Researcher: The target is the core-binding (CB) domain of a XerD-like tyrosine recombinase from Streptococcus suis.

Target sequence: MKQAIESFIQSKKVSVNSQKSYTYDLQQFVTVTKGEISQQSLLVYQQSLLDLKPAAQKRKMSAVNQFLYFLY

Starting minibinder: MTKKEFKEIGENDPETAGQVVRFIGSFASMFEDEAKSDPELAKLIKRKKKLVKDFDKDPKKIFKEAMKVGKEISEIVN

Backbone model:
Amino acid sequence: MKQAIESFIQSKKVSVNSQKSYTYDLQQFVTVTKGEISQQSLLVYQQSLLDLKPAAQKRKMSAVNQFLYFLY
Amino acid sequence: MTKKEFKEIGENDPETAGQVVRFIGSFASMFEDEAKSDPELAKLIKRKKKLVKDFDKDPKKIFKEAMKVGKEISEIVN
């Protein structure tokens, strides 16, 4: 999963600050999911976002959704 | 997880595929305010909600369609 994240970020034509934001959000996704996409791991990740401010939830969900579409 | 393994979720793992579809559906719902002024986005979000509701009717077909619709939404909002 870590190598796929690097490929995704390199495929984006975005600023250095945006690349850092994607990297941070996707590394947290890997940590919470333990690098596996399953019913349970996605539920745990979604629950981990509930205490965040709405803007942070939207940013993290955006990063993860774009990564999933890149994987597909 | 590899791209191959992720694509095969829709064929081999309907519980995970269903959760992926719900996960990307919850993201789409975050843009309902933007959709009020964007008819194309509104249509896509409505389509996404129906795919989430109907997932169990045809999990393999709906997983593929949900990923396609979600990608279109992402291109509008990101």

Modeller: All structures and binding verdicts here come from computation, not measurement.

Researcher: Would the binder mutation Phe31Tyr strengthen its grip on the target?

Modeller: No, predicted binding stays roughly where it was. Either ring, on the binder's second helix, rests against target Lys58, and the added hydroxyl finds no new partner. The starting design remains the incumbent.

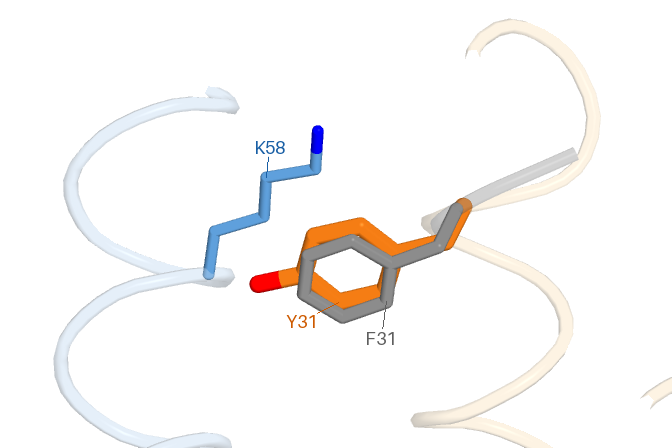
Phe31Tyr beside target Lys58, with the old side chain gray, the new one orange and the target residue blue. Throughout, dashed lines are the polar contacts of just the one model drawn; some don't hold up in repeat predictions, and the text doesn't count them.

Researcher: What is the expected effect of Gln19Arg/Phe23Tyr/Phe63Glu/Gly70Pro?

Modeller: It is expected to diminish binding greatly. The variant cannot be placed reliably on the target, so its contacts are unknown. Binder Phe63 originally touches target Tyr72; putting a charge there, or a proline within the fourth helix, could be disruptive, but no mutation can be singled out.

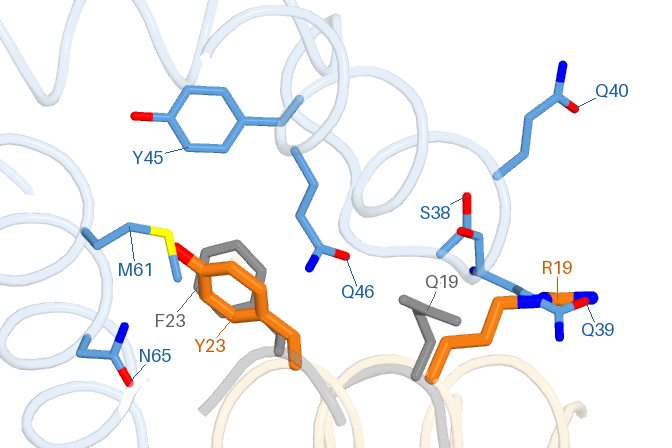
Phe23Tyr and Gln19Arg laid onto the incumbent's pose, with target residues including Gln39, Tyr45, Gln46 and Met61.

Researcher: What verdict would you give Lys7Arg?

Modeller: Neutral; modelled binding is flat. On the binder's first helix, arginine keeps lysine's contact with target Tyr72 and adds a hydrogen bond to its backbone. Pinning down such a flexible side chain may cost what the bond gains.

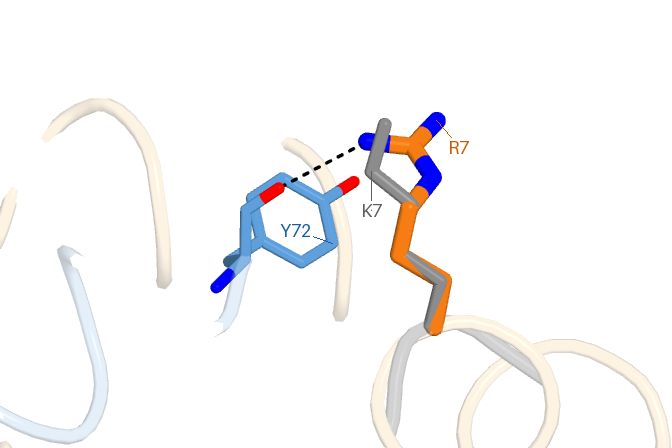
Lys7Arg beside target Tyr72.

Researcher: Would Lys7Arg/Phe27Ile/Phe63Leu/Asn78Phe tighten the grip?

Modeller: No, the predicted grip is far weaker. Binder Ile27 loses the ring's contact with target Ser62, and the terminal Phe78 touches that serine without asparagine's hydrogen bond. Binder Leu63 still meets target Tyr72, but binder Gln19 loses its bond to target Gln46. These losses may outweigh the contacts gained elsewhere.

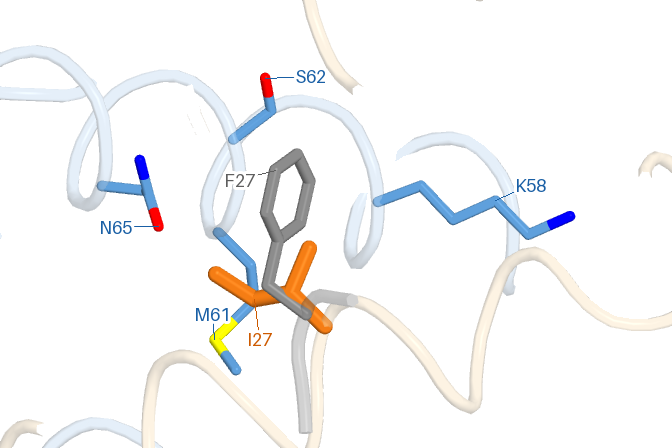
Phe27Ile with target Lys58, Met61, Ser62 and Asn65.

Researcher: In short, what should Lys7Asn do to binding?

Modeller: It is expected to enhance binding, and becomes the incumbent. Asparagine stays against target Tyr72 and hydrogen-bonds to the backbone of target Leu71, while binder Met30 gains a backbone hydrogen bond to target Lys58. Since arginine's bond brought no benefit, a shorter, neutral side chain reaching a different backbone group may suit this spot better.

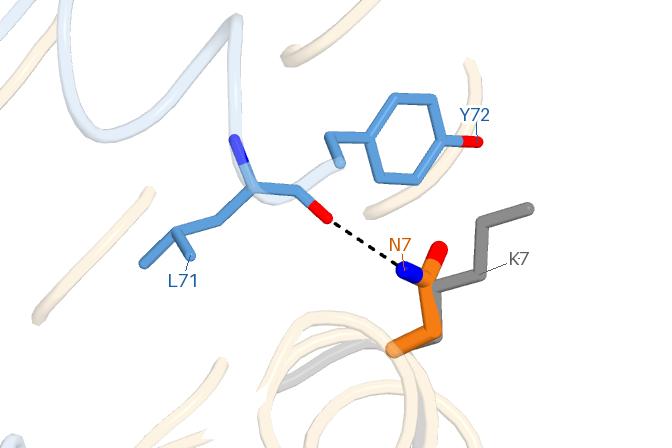
Lys7Asn with target Leu71 and Tyr72.

Researcher: How would you judge Lys3Asn/Glu15Ala/Phe23Leu/Phe27Tyr?

Modeller: Neutral; computed binding is level, so the incumbent stays. Binder Leu23 gives up much of the ring's reach, including target Leu42, Tyr45, Val64 and Leu68. Meanwhile, binder Asn3 hydrogen-bonds to the backbone of target Phe70 and Leu71, and binder Tyr27 to target Ser62. The polar gains may offset the lost packing.

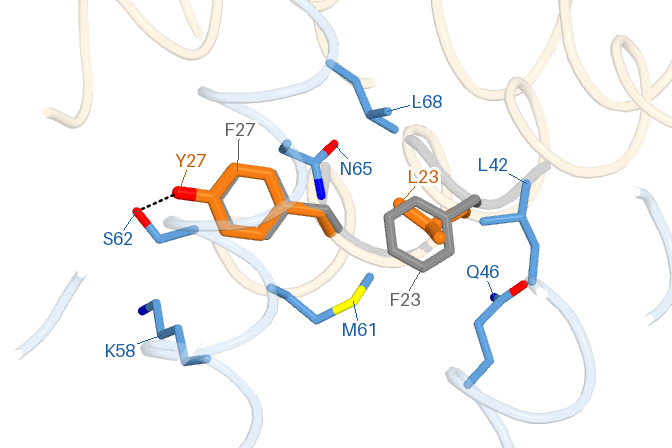
Phe23Leu and Phe27Tyr with target residues including Leu42, Met61, Ser62 and Leu68.

Researcher: Would Gln19Tyr strengthen binding?

Modeller: No, it weakens the predicted grip. Glutamine, on the second helix, lies along target Gln39, Leu42 and Leu43 and hydrogen-bonds to Gln46. Tyrosine keeps only Gln39, though it bonds to it, and binder Thr16 and Val20 lose contacts too. The rigid ring seems a poor fit here.

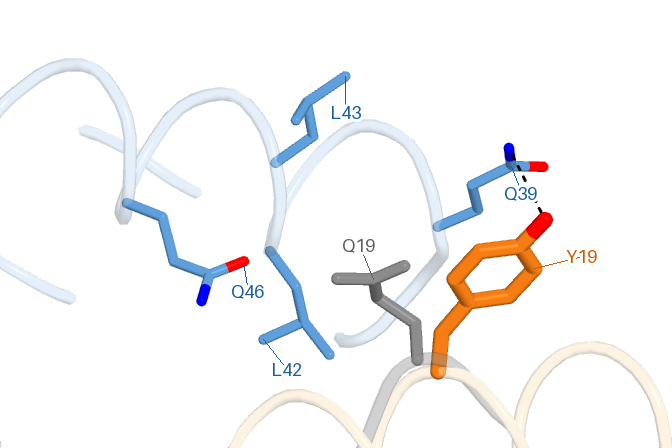
Gln19Tyr with target Gln39, Leu42, Leu43 and Gln46.

Researcher: What effect do you expect from Gln19Met/Phe23Tyr/Phe27Leu/Phe31Tyr?

Modeller: Binding is expected to diminish. Binder Met19 preserves glutamine's packing but not its hydrogen bond to target Gln46, and binder Tyr23 loses target Leu42. Binder Leu27 and Tyr31 keep the same partners as before. Either loss could matter, but this round doesn't separate them.

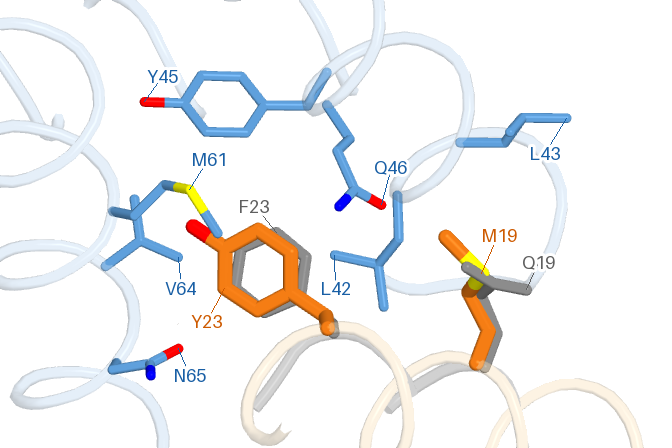
Phe23Tyr and Gln19Met with target residues including Leu42, Tyr45, Gln46 and Met61.

Researcher: What is your verdict on Ile24Tyr?

Modeller: Strongly unfavourable; predicted binding falls steeply. Isoleucine, in the middle of the second helix, meets target Asn65 and Tyr69. Tyrosine keeps Asn65 but trades Tyr69 for target Leu68. The space may suit a compact branched side chain, though that swap alone hardly explains so large a drop.

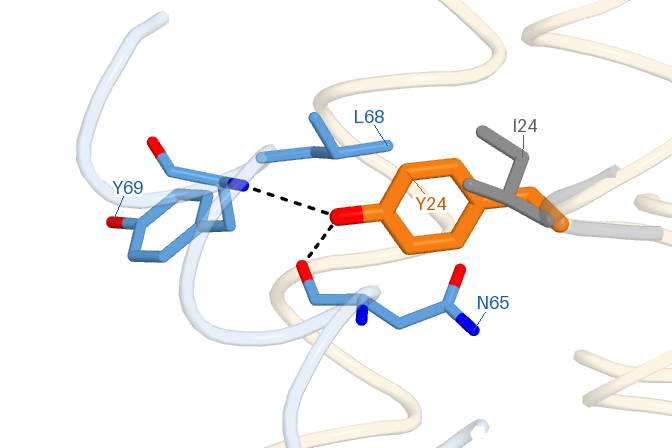
Ile24Tyr with target Asn65, Leu68 and Tyr69.

Researcher: Would Lys71Arg give a firmer hold?

Modeller: No, modelled binding is about the same. From the binder's fourth helix, both side chains lean on target Tyr69, and arginine adds a hydrogen bond to its backbone. As at binder position 7, arginine's extra bond brings no clear gain.

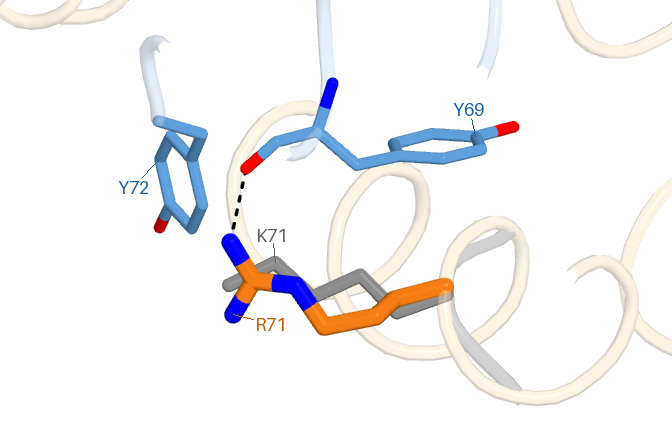
Lys71Arg with target Tyr69 and Tyr72.

Researcher: Briefly, what is expected of Phe63Ala?

Modeller: It is expected to diminish binding sharply. Alanine cannot keep this fourth-helix position against target Tyr72. Binder Lys64 picks up that tyrosine, but binder Asn7 loses its hydrogen bond and binder Ile24 loses target Tyr69. The ring may therefore both cover the target and brace the surrounding helices.

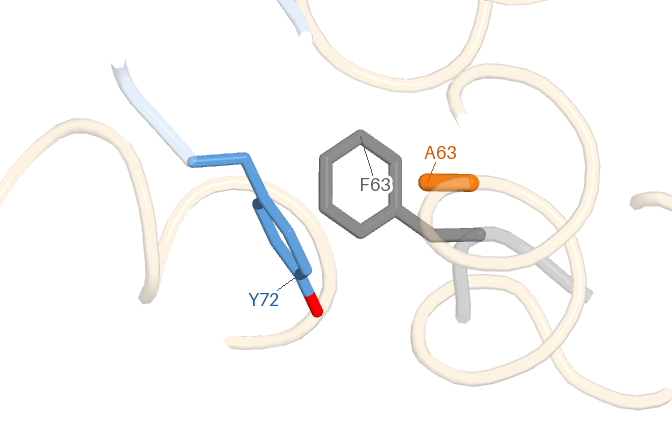
Phe63Ala beside target Tyr72.

Researcher: What verdict does Glu15Thr/Phe27Trp/Phe31Tyr/Ser74Asp get?

Modeller: Favourable; predicted binding goes up, and these mutations join Asn7 in the incumbent. Binder Trp27 keeps target Met61, Ser62 and Asn65, and its larger ring also reaches Tyr69. Binder Thr15 settles against target Gln39, which glutamate only grazed, and binder Asp74 adds target Gln66. The wider coverage may outweigh losses at binder Thr16 and Ile24. Phe31Tyr was neutral alone, and none of the others is isolated.

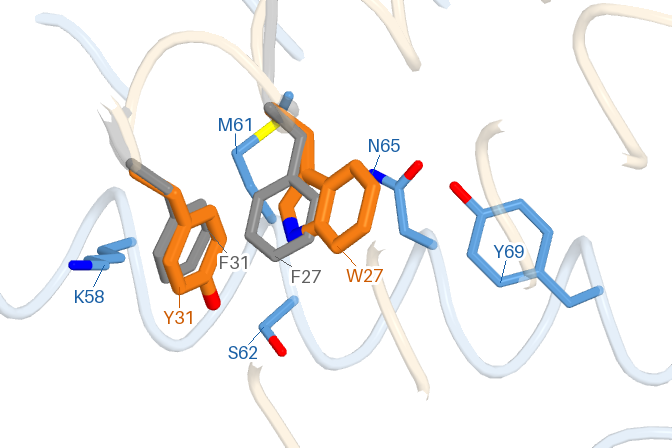
Phe27Trp and Phe31Tyr with target Lys58, Met61, Ser62, Asn65 and Tyr69.

Researcher: Would Glu72Lys improve the grip?

Modeller: No, computed binding hardly moves. Neither side chain at this fourth-helix position makes lasting contact with the target, which probably explains why reversing the charge matters so little.

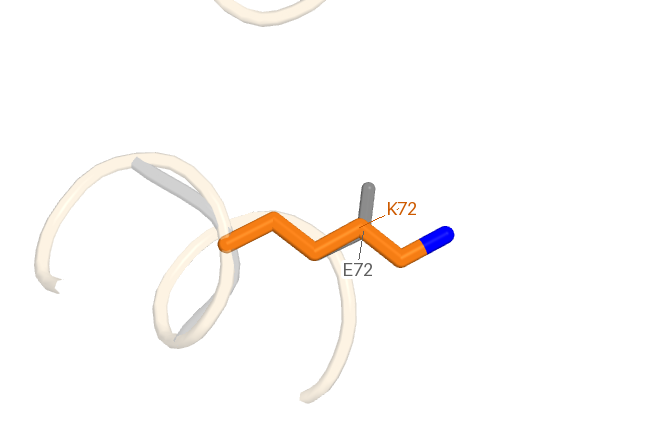
Glu72Lys, with no target residue near enough to draw.

Researcher: What should I expect from Asn7Lys/Pro14His/Thr15Glu/Met30Leu?

Modeller: Weaker predicted binding. Restoring binder Lys7 removes the hydrogen bond to target Leu71. Binder Leu30 still touches target Lys58, but loses the backbone bond to it and methionine's reach to target Gln57 and Met61. Binder Glu15 still meets target Gln39, and binder His14 stays off the interface. Positions 7 and 30 are plausible causes, though this round isolates neither.

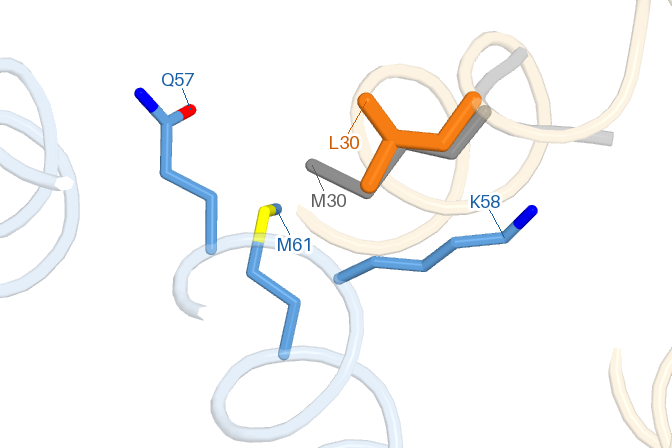
Met30Leu with target Gln57, Lys58 and Met61.

Researcher: How do you rate Phe6Leu/Phe23Trp/Glu34Met/Asp74Leu?

Modeller: Very unfavourable; modelled binding drops a long way, and no dependable bound arrangement emerges. The mutations change the binder's rings at 6 and 23, which cover hydrophobic patches around target Leu68, and remove the charge that pairs binder Glu34 with target Lys58. Any of these could contribute.

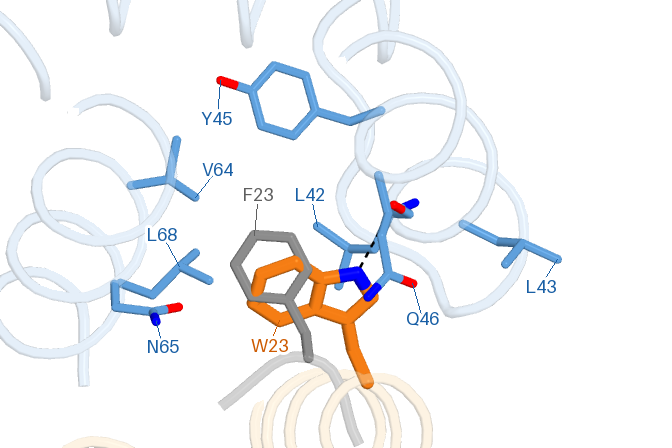
Phe23Trp with target residues including Leu42, Tyr45, Val64 and Leu68.

Researcher: Would Met1Tyr/Lys3Ile/Phe6Tyr/Phe23Thr make binding stronger?

Modeller: No, it is predicted to be much weaker, and the binder's placement is too uncertain to read contacts from. In the incumbent, binder Met1, Lys3 and Phe6 cover a patch including target Ile37, Phe70 and Leu71. Altering them while shrinking binder Phe23 to a small polar residue may undermine the hydrophobic interface.

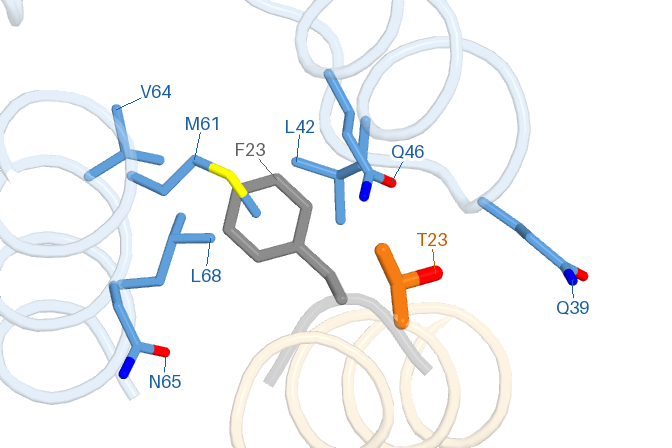
Phe23Thr with target residues including Leu42, Met61, Val64 and Leu68.

Researcher: What is the expected effect of Glu32Asp?

Modeller: Essentially none is expected. This second-helix position has no steady partner on the target before or after, and the shorter side chain keeps the same charge.

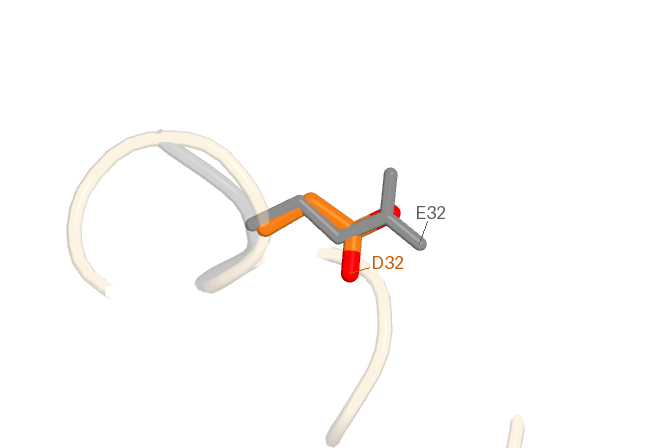
Glu32Asp, with no target residue close enough to show.

Researcher: What verdict would you give Phe6Trp?

Modeller: Unfavourable; predicted binding goes down. Tryptophan retains target Ile37, Leu68, Leu71 and Tyr72 and adds a hydrogen bond to the Leu68 backbone. However, binder Lys3 loses target Phe70 and Leu71, and binder Ile9 loses target Ile37. The bulkier ring may push its first-helix neighbours away.

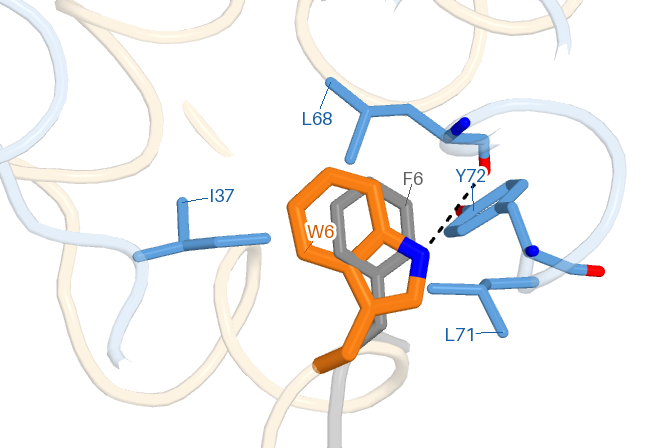
Phe6Trp with target Ile37, Leu68, Leu71 and Tyr72.

Researcher: Which design is best overall?

Modeller: The incumbent carrying Lys7Asn/Glu15Thr/Phe27Trp/Phe31Tyr/Ser74Asp. It is predicted to bind far better than the start, with a confidently modelled interface.

Final sequence: MTKKEFNEIGENDPTTAGQVVRFIGSWASMYEDEAKSDPELAKLIKRKKKLVKDFDKDPKKIFKEAMKVGKEIDEIVN

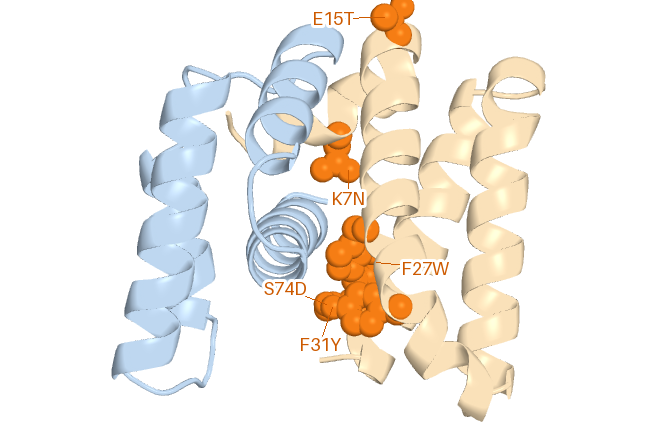
The final complex, with the target pale blue, the binder pale orange and side chains that differ from the start as orange spheres.

Researcher: What does this target want from a binder?

Modeller: The predictions favor a closely fitted hydrophobic centre. That means phenylalanine at binder position 6, against target Ile37 and Leu71; at 23, across target Leu42, Met61 and Leu68; and at 63, against target Tyr72. Leucine at 23 breaks even in a variant with new hydrogen bonds elsewhere. Target Tyr69 is met by the binder's compact Ile24 and broad Trp27, although tryptophan's benefit is seen only in combination.

Around that centre, they favor well-placed polar groups: binder Asn7 bonding to the backbone of target Leu71, and binder Gln19 to target Gln46. The best design also keeps its flexible Met30 and acidic Glu34 at target Lys58.

They disfavor tryptophan at binder position 6, tyrosine at 19 or 24, and alanine at 63. An added hydrogen bond is no guarantee of better predicted binding, especially when it comes at the expense of neighbouring packing.